Student: A leucine sits between two prolines on a loop near the end of our target, a carboxymuconolactone decarboxylase-like domain-containing protein from Actinomycetes.

The target sequence is: MARVPYRQRSDARDDVAIYDRLERERKIPTPNIFLALAHAPAQLDGLLTYAKSLRAAGELGKELRELAILSMSYARGGGYISAHHEKDAIQAGITAEQLAVLRQQGDPTYAFSALQTAVIELGRSVGLGRSVTQEQWDAAAKHLDHKQMVQLTMTLCWYMQGEIMTQILDLDTEPDYQPQLPAAKT

The starting minibinder, 94 residues long, is: MKVTMKKGKHITLNIETTMKDKEGKEIPVTIALVQIEKGDKVNIDAFAFDEKGNLLNAGHIFHVEVPAEEVKEIYEKSKDLVEVAEKLLALFQQ

Modelled complex:
Amino acid sequence: MARVPYRQRSDARDDVAIYDRLERERKIPTPNIFLALAHAPAQLDGLLTYAKSLRAAGELGKELRELAILSMSYARGGGYISAHHEKDAIQAGITAEQLAVLRQQGDPTYAFSALQTAVIELGRSVGLGRSVTQEQWDAAAKHLDHKQMVQLTMTLCWYMQGEIMTQILDLDTEPDYQPQLPAAKT
Amino acid sequence: MKVTMKKGKHITLNIETTMKDKEGKEIPVTIALVQIEKGDKVNIDAFAFDEKGNLLNAGHIFHVEVPAEEVKEIYEKSKDLVEVAEKLLALFQQ
Repeated sequence: MARVPYRQRSDARDDVAIYDRLERERKIPTPNIFLALAHAPAQLDGLLTYAKSLRAAGELGKELRELAILSMSYARGGGYISAHHEKDAIQAGITAEQLAVLRQQGDPTYAFSALQTAVIELGRSVGLGRSVTQEQWDAAAKHLDHKQMVQLTMTLCWYMQGEIMTQILDLDTEPDYQPQLPAAKT
Repeated sequence: MKVTMKKGKHITLNIETTMKDKEGKEIPVTIALVQIEKGDKVNIDAFAFDEKGNLLNAGHIFHVEVPAEEVKEIYEKSKDLVEVAEKLLALFQQ
């Protein structure tokens, strides 16, 4: 149960522009995290600008971006960020087998390339709150330049902040992100 | 129901079936059951995809952990892959 009400457009007086921006730039219906943050619209506006810049920077690539996010989020265990990013990972080319390995925090070396494995290991360390070692850094930096390594760092930290926000605010995962399997047939 | 098996590093059953959408309409789906061995257990994740390969009900993957001997018995004592799939899917209903 969220610790603040999800602030809807109907609750706004002077700051309806933030809802226009959310509808223009983000998924519809607006995710609960943004409705909770809409209590602080100026800060949310700044966060949306930063988040857009991370998504627009294509040098890391969509696949590595989603591997980093999910690896961190599954290791953290919060559930909200990973729930929202599993579709993005599939769309970026991650297979069901690969997603299961990430979800179960299994050994990535059989299902992923050396670069993908390095990114997954970095993400897991961040999600668990462990110090990133020079060896972990070097494993990714073997394949990525300084710009890409900094973008990876910023991406991990941004989504880790998101994980922490969802846990502090006790956000509800939206029903569209809560899977329901069909009943088994006999 | 049509069931196929992909034997990679981890076994995946692809189960072609139907599920009801938000309006109660039957839509075709593929359920992927990914089976990962961890010690004496098998961890099974279930994903549902539409005909275009989009993940349905994204964000939370159904998961069960089952004794490896139980999964082995399901494969050995089932007459075909459809029966395997039915028994494996039943594990998620508990």

What else makes up the site?

Tutor: Besides the loop carrying that leucine, L181, the target mainly presents a helical surface running from A83 to Q104. All structures here are computed rather than measured, as is every verdict on whether a change strengthens, weakens or preserves binding. Each mutant is compared with the reference, the best design so far.

Student: How does I36R rate as a change to the binder?

Tutor: Very harmful, the predictions say. The binder's I36, on strand 3, rests against the target's A100, V101 and Q104. With arginine, no reliable bound arrangement emerges, probably because a long, charged side chain suits this largely nonpolar patch poorly.

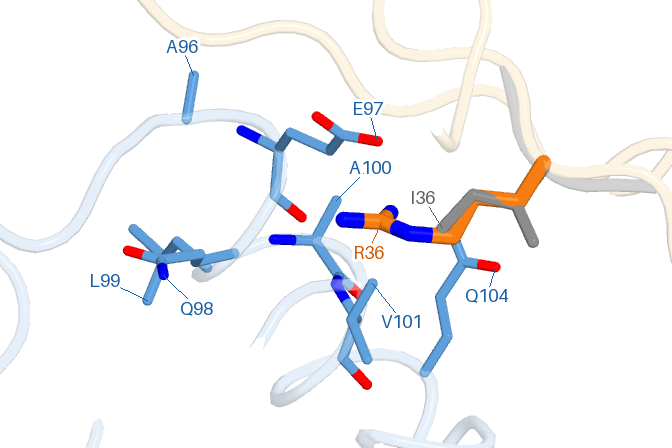
I36R overlaid on the reference pose near target A100, V101 and Q104, with the old side chain gray, the new one orange and target residues blue. Throughout, dashed lines are the polar contacts of just the one model drawn; a bond that most other predictions lack is treated as absent in the text.

Student: Would swapping the reference for the mutant with A48I and L55Y improve binding?

Tutor: Yes, a predicted improvement, and it becomes the reference. On strand 4, A48 has no lasting contact, whereas I48 reaches the target's P179 and L181. In a binder loop, Y55 keeps leucine's contacts with target E86, K87 and I90 and adds hydrogen bonds to target E86 and R103. This pair alone cannot tell us which change helps.

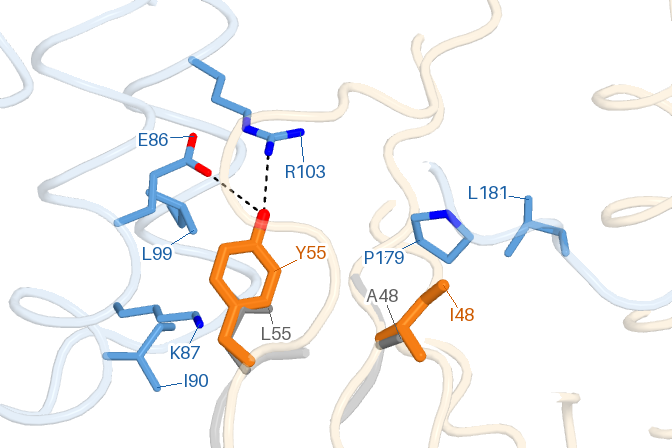
L55Y and A48I with target E86, K87, I90, R103, P179 and L181.

Student: Is complex formation favoured or disfavoured by Y55G together with E86Q, at the binder's own E86?

Tutor: Strongly disfavoured, by prediction. Glycine loses tyrosine's hydrogen bonds and only grazes target I90. On helix 2, Q86 gives up a salt bridge to target K185 and just brushes T186. Lost packing, a floppier loop or the missing charge could each contribute.

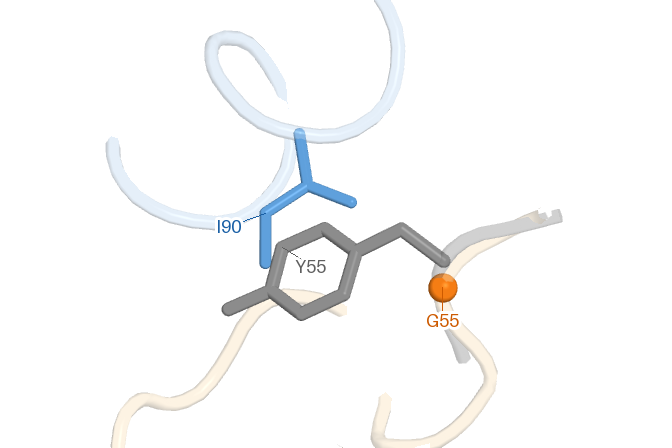
Y55G near target I90, with the old binder overlaid on the new pose.

Student: Is the A46Y mutant a better binder than the reference?

Tutor: No, it is predicted to be far poorer. A46, on strand 4, sits against target L181. Tyrosine instead meets P182 and hydrogen-bonds to the Q180 backbone, while the binder shifts and loses other contacts along that target loop. The ring is probably too large for the space.

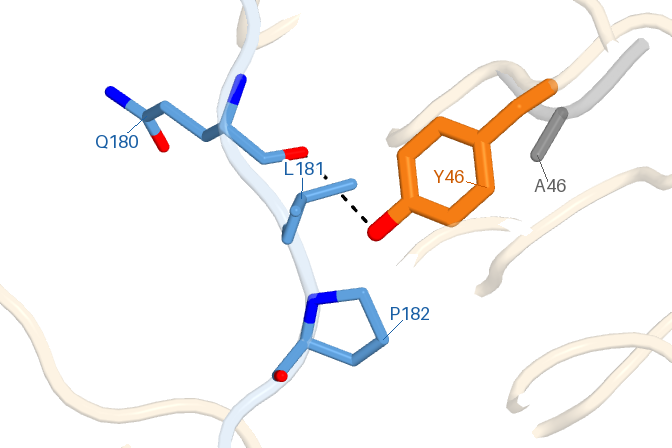
A46Y with target Q180, L181 and P182.

Student: Is the effect of the binder change E86M on affinity positive, negative or null?

Tutor: Positive, as computed, so it joins the reference. Methionine gives up the salt bridge to target K185 but lies against both A184 and K185. Its flexible, nonpolar chain may suit the alanine methyl and the lysine's hydrocarbon stem.

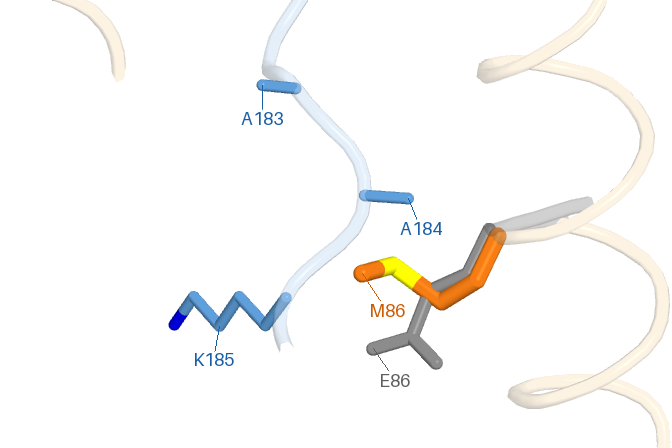
E86M with target A183, A184 and K185.

Student: Does I61K sacrifice binding strength?

Tutor: Yes, predicted strength drops. In the reference, the binder's loop residue I61 only skims target R103, and lysine finds no stable partner. A positive charge near arginine may be unwelcome, though such sparse contacts explain little.

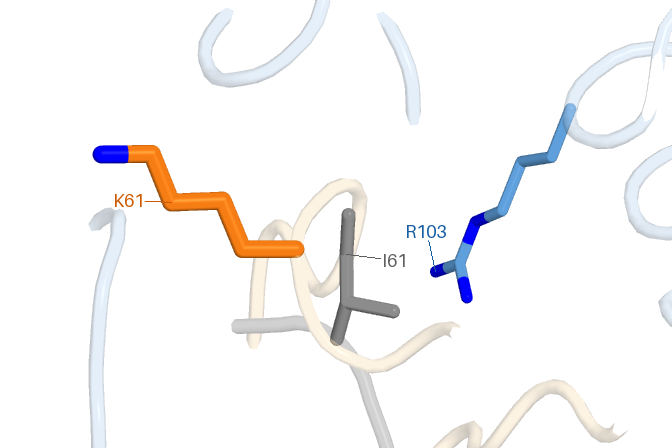
I61K with target R103.

Student: How would you rate F47R?

Tutor: Most likely very harmful to binding. From strand 4, F47 spreads across the target's A96, L99, A100 and R103, while the arginine mutant cannot be placed with confidence. Presumably this helix face needs a broad hydrophobic partner and cannot accommodate a buried charge.

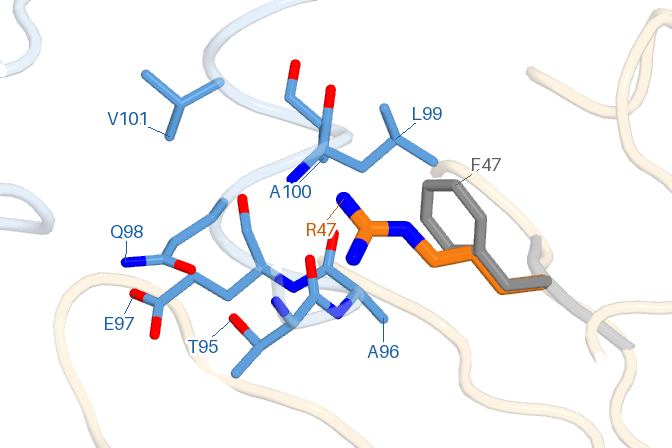
F47R overlaid on the reference pose near target A96, L99 and A100.

Student: Would trading the reference for the F92D mutant improve our hit?

Tutor: No, that is a large predicted setback. F92, on helix 2, leans on target L181. Aspartate holds no contact, and the binder settles differently. A short, charged group seems unable to replace the ring as cover for the leucine.

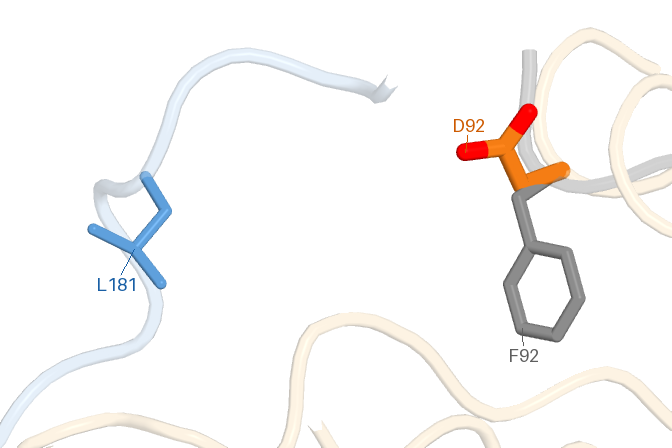
F92D with target L181.

Student: Does I36N favour or disfavour the complex?

Tutor: It is expected to disfavour it heavily. Isoleucine's fit against target A100, V101 and Q104 again gives way to an uncertain placement. Asparagine is neutral and close to isoleucine in size, so together with I36R this points to a need for hydrophobicity.

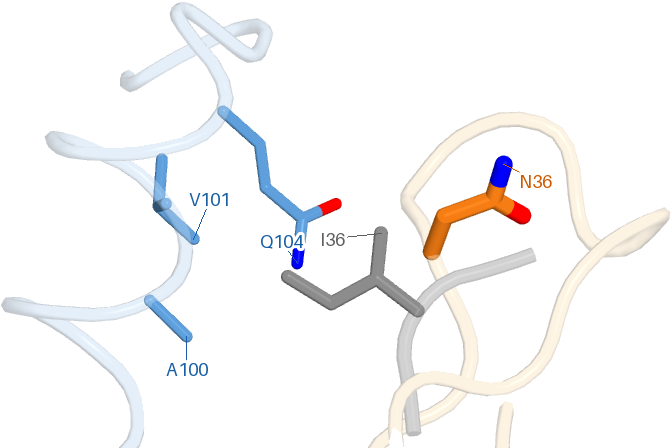
I36N overlaid on the reference pose near target A100, V101 and Q104.

Student: Does the Y55L version bind better than the reference?

Tutor: Yes, it is the better binder in the predictions, and becomes the reference. Returning to leucine keeps contact with target E86 and I90, while dropping K87, L99 and the hydrogen bond to R103. Those losses do not explain a gain, but the result suggests that A48I drives the earlier paired improvement.

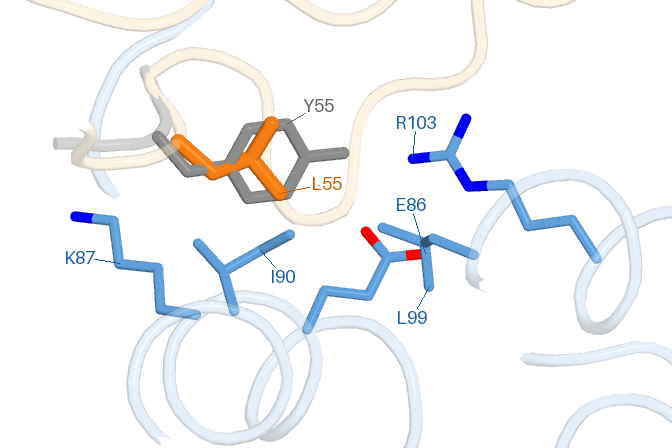
Y55L with target E86, K87, I90, L99 and R103.

Student: Is the combined effect of I48R and F49I positive, negative or null?

Tutor: Negative for predicted affinity. I48 contacts target P179 and L181, and its strand neighbour F49 contacts I90 and A96. In the mutant, R48 scarcely reaches Q180, I49 has no consistent partner, and the pose moves. Both hydrophobic patches lose these contacts, so neither change can be blamed alone.

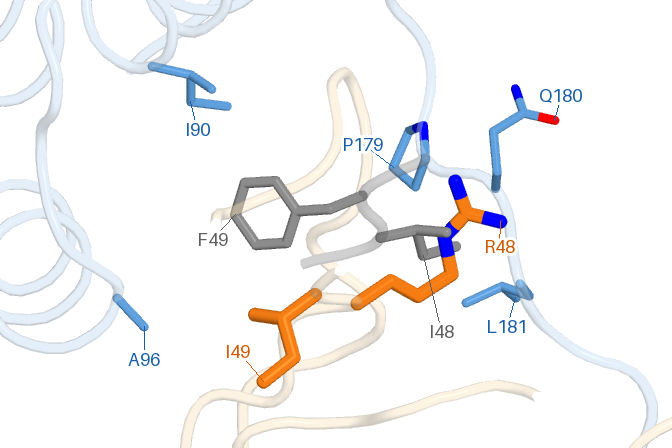
I48R and F49I with target I90, A96, P179, Q180 and L181.

Student: Does L56Y cost any binding strength?

Tutor: Yes, a great deal, as modelled. The binder's loop residue L56 lightly touches target Y177 and P179, and tyrosine keeps no steady contact. Elsewhere, the backbone of binder G59 loses its hydrogen bond to target E86. The ring may disturb the loop, but the direct contacts hardly account for so large a loss.

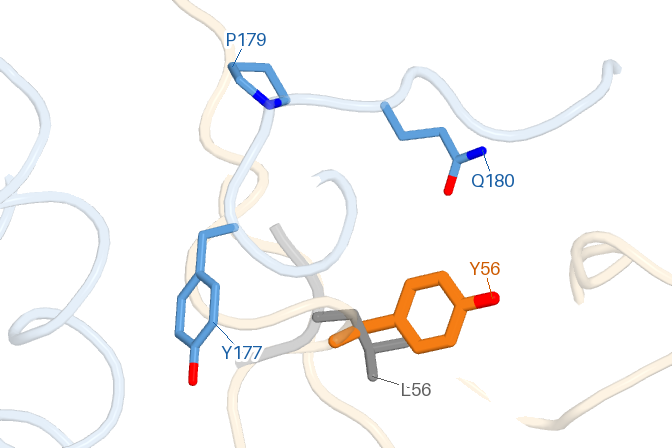
L56Y with target Y177, P179 and Q180.

Student: What rating does I31V get?

Tutor: Neutral, most likely, so the reference keeps isoleucine. On strand 3, I31 meets target L181 and P182. The shorter valine retains only P182, which binder T17 now touches too. A small hydrophobic trim appears tolerable here.

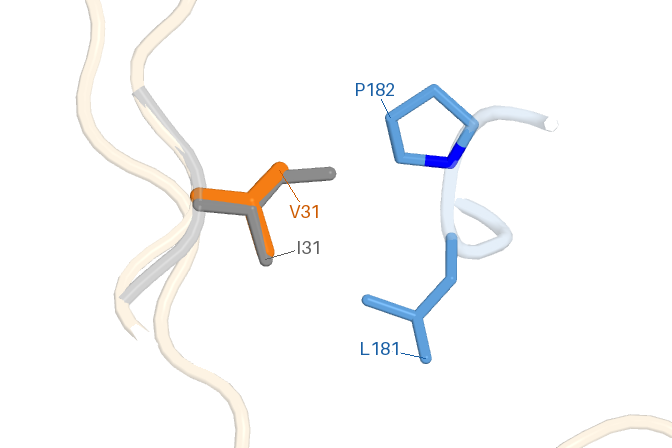
I31V with target L181 and P182.

Student: Would switching to the K6T mutant be an improvement?

Tutor: No, a predicted setback. K6, on strand 1, forms a salt bridge with target E97. Threonine, short and uncharged, makes no lasting contact, so the missing charge pair is the likely cause.

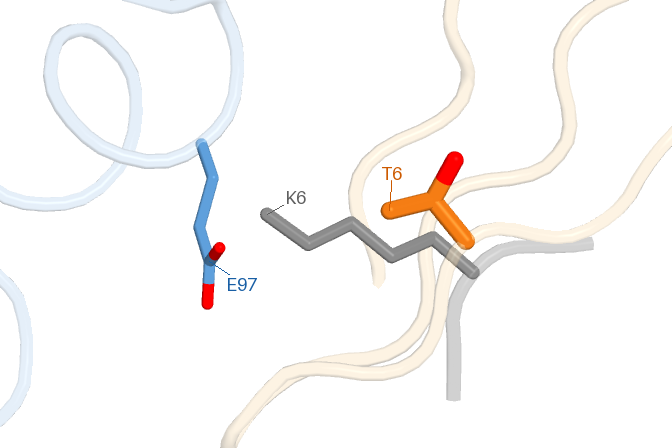
K6T with target E97.

Student: Is complex formation favoured or disfavoured by F62L with M86E?

Tutor: Neither; computed binding is about the same, and the reference stays. On strand 5, L62 keeps phenylalanine's contact with target L181 but loses Q180. Binder E86 keeps target A184 but loses K185. Since methionine beats glutamate as a single change, F62L might compensate, or methionine's advantage may depend on context.

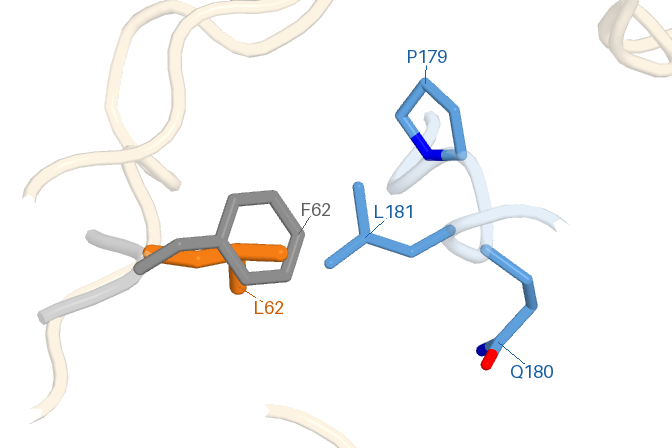
F62L with target P179, Q180 and L181.

Student: Is the A58V mutant a better binder than the reference?

Tutor: No, it is expected to be poorer. The binder's loop residue A58 lies against target K87, whereas valine meets A83 instead. The branched side chain may fit less comfortably where a methyl group suffices.

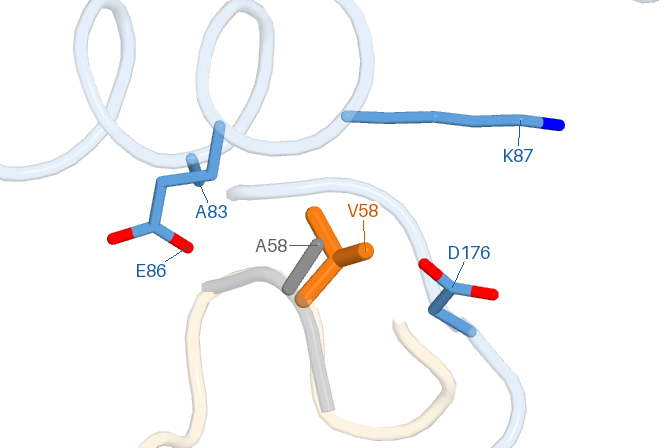
A58V with target A83, E86, K87 and D176.

Student: Is the effect of N57D on affinity positive, negative or null?

Tutor: Negative, by prediction. N57, in the same binder loop, rests on target P179. Aspartate makes only glancing contact with target E86, R103 and P179. The shape is nearly unchanged, so the new charge is the likely problem, perhaps through its nearness to that glutamate.

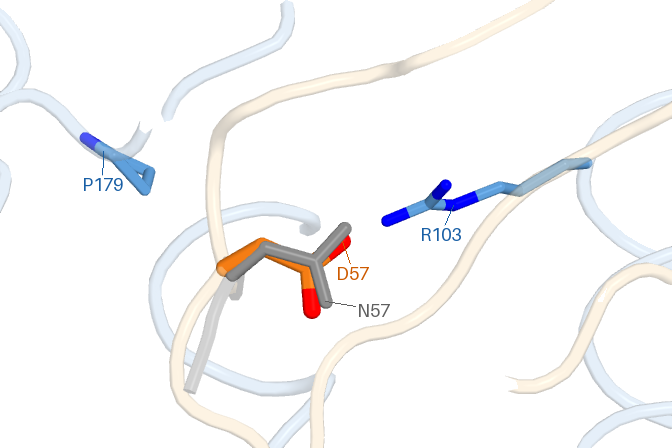
N57D with target R103 and P179.

Student: Which design comes out best overall?

Tutor: The one carrying A48I and E86M, with position 55 back at its starting leucine. It is predicted to bind far better than the start, with a confidently modelled interface.

Its sequence is: MKVTMKKGKHITLNIETTMKDKEGKEIPVTIALVQIEKGDKVNIDAFIFDEKGNLLNAGHIFHVEVPAEEVKEIYEKSKDLVEVAMKLLALFQQ

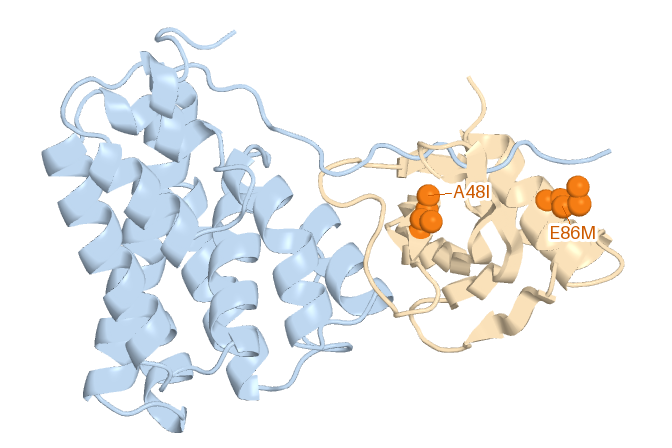
The whole final complex, with the target pale blue, the binder pale orange and the side chains changed by A48I and E86M as orange spheres.

Student: So what does this target want from a binder?

Tutor: The predictions favour hydrophobic cover on two surfaces. On the target's helices, binder I36 and F47 cover the patch around A100, while F49 and L55 meet I90. On the target's loop, L181 is surrounded by the binder's aromatic F92, small A46 and aliphatic I48, with somewhat smaller hydrophobic residues apparently acceptable at 31 and 62.

Around that core, they favour lysine at binder position 6 for target E97, neutral asparagine at 57, alanine at 58, leucine at 56, isoleucine at 61 and, less firmly, methionine at 86. They argue against polar or charged replacements at 36, 47 and 92, and against added bulk at 46, 56 and 58. Extra hydrogen bonds alone are no reason to choose a side chain: tyrosine supplies them at both 46 and 55, yet the predictions prefer alanine and leucine.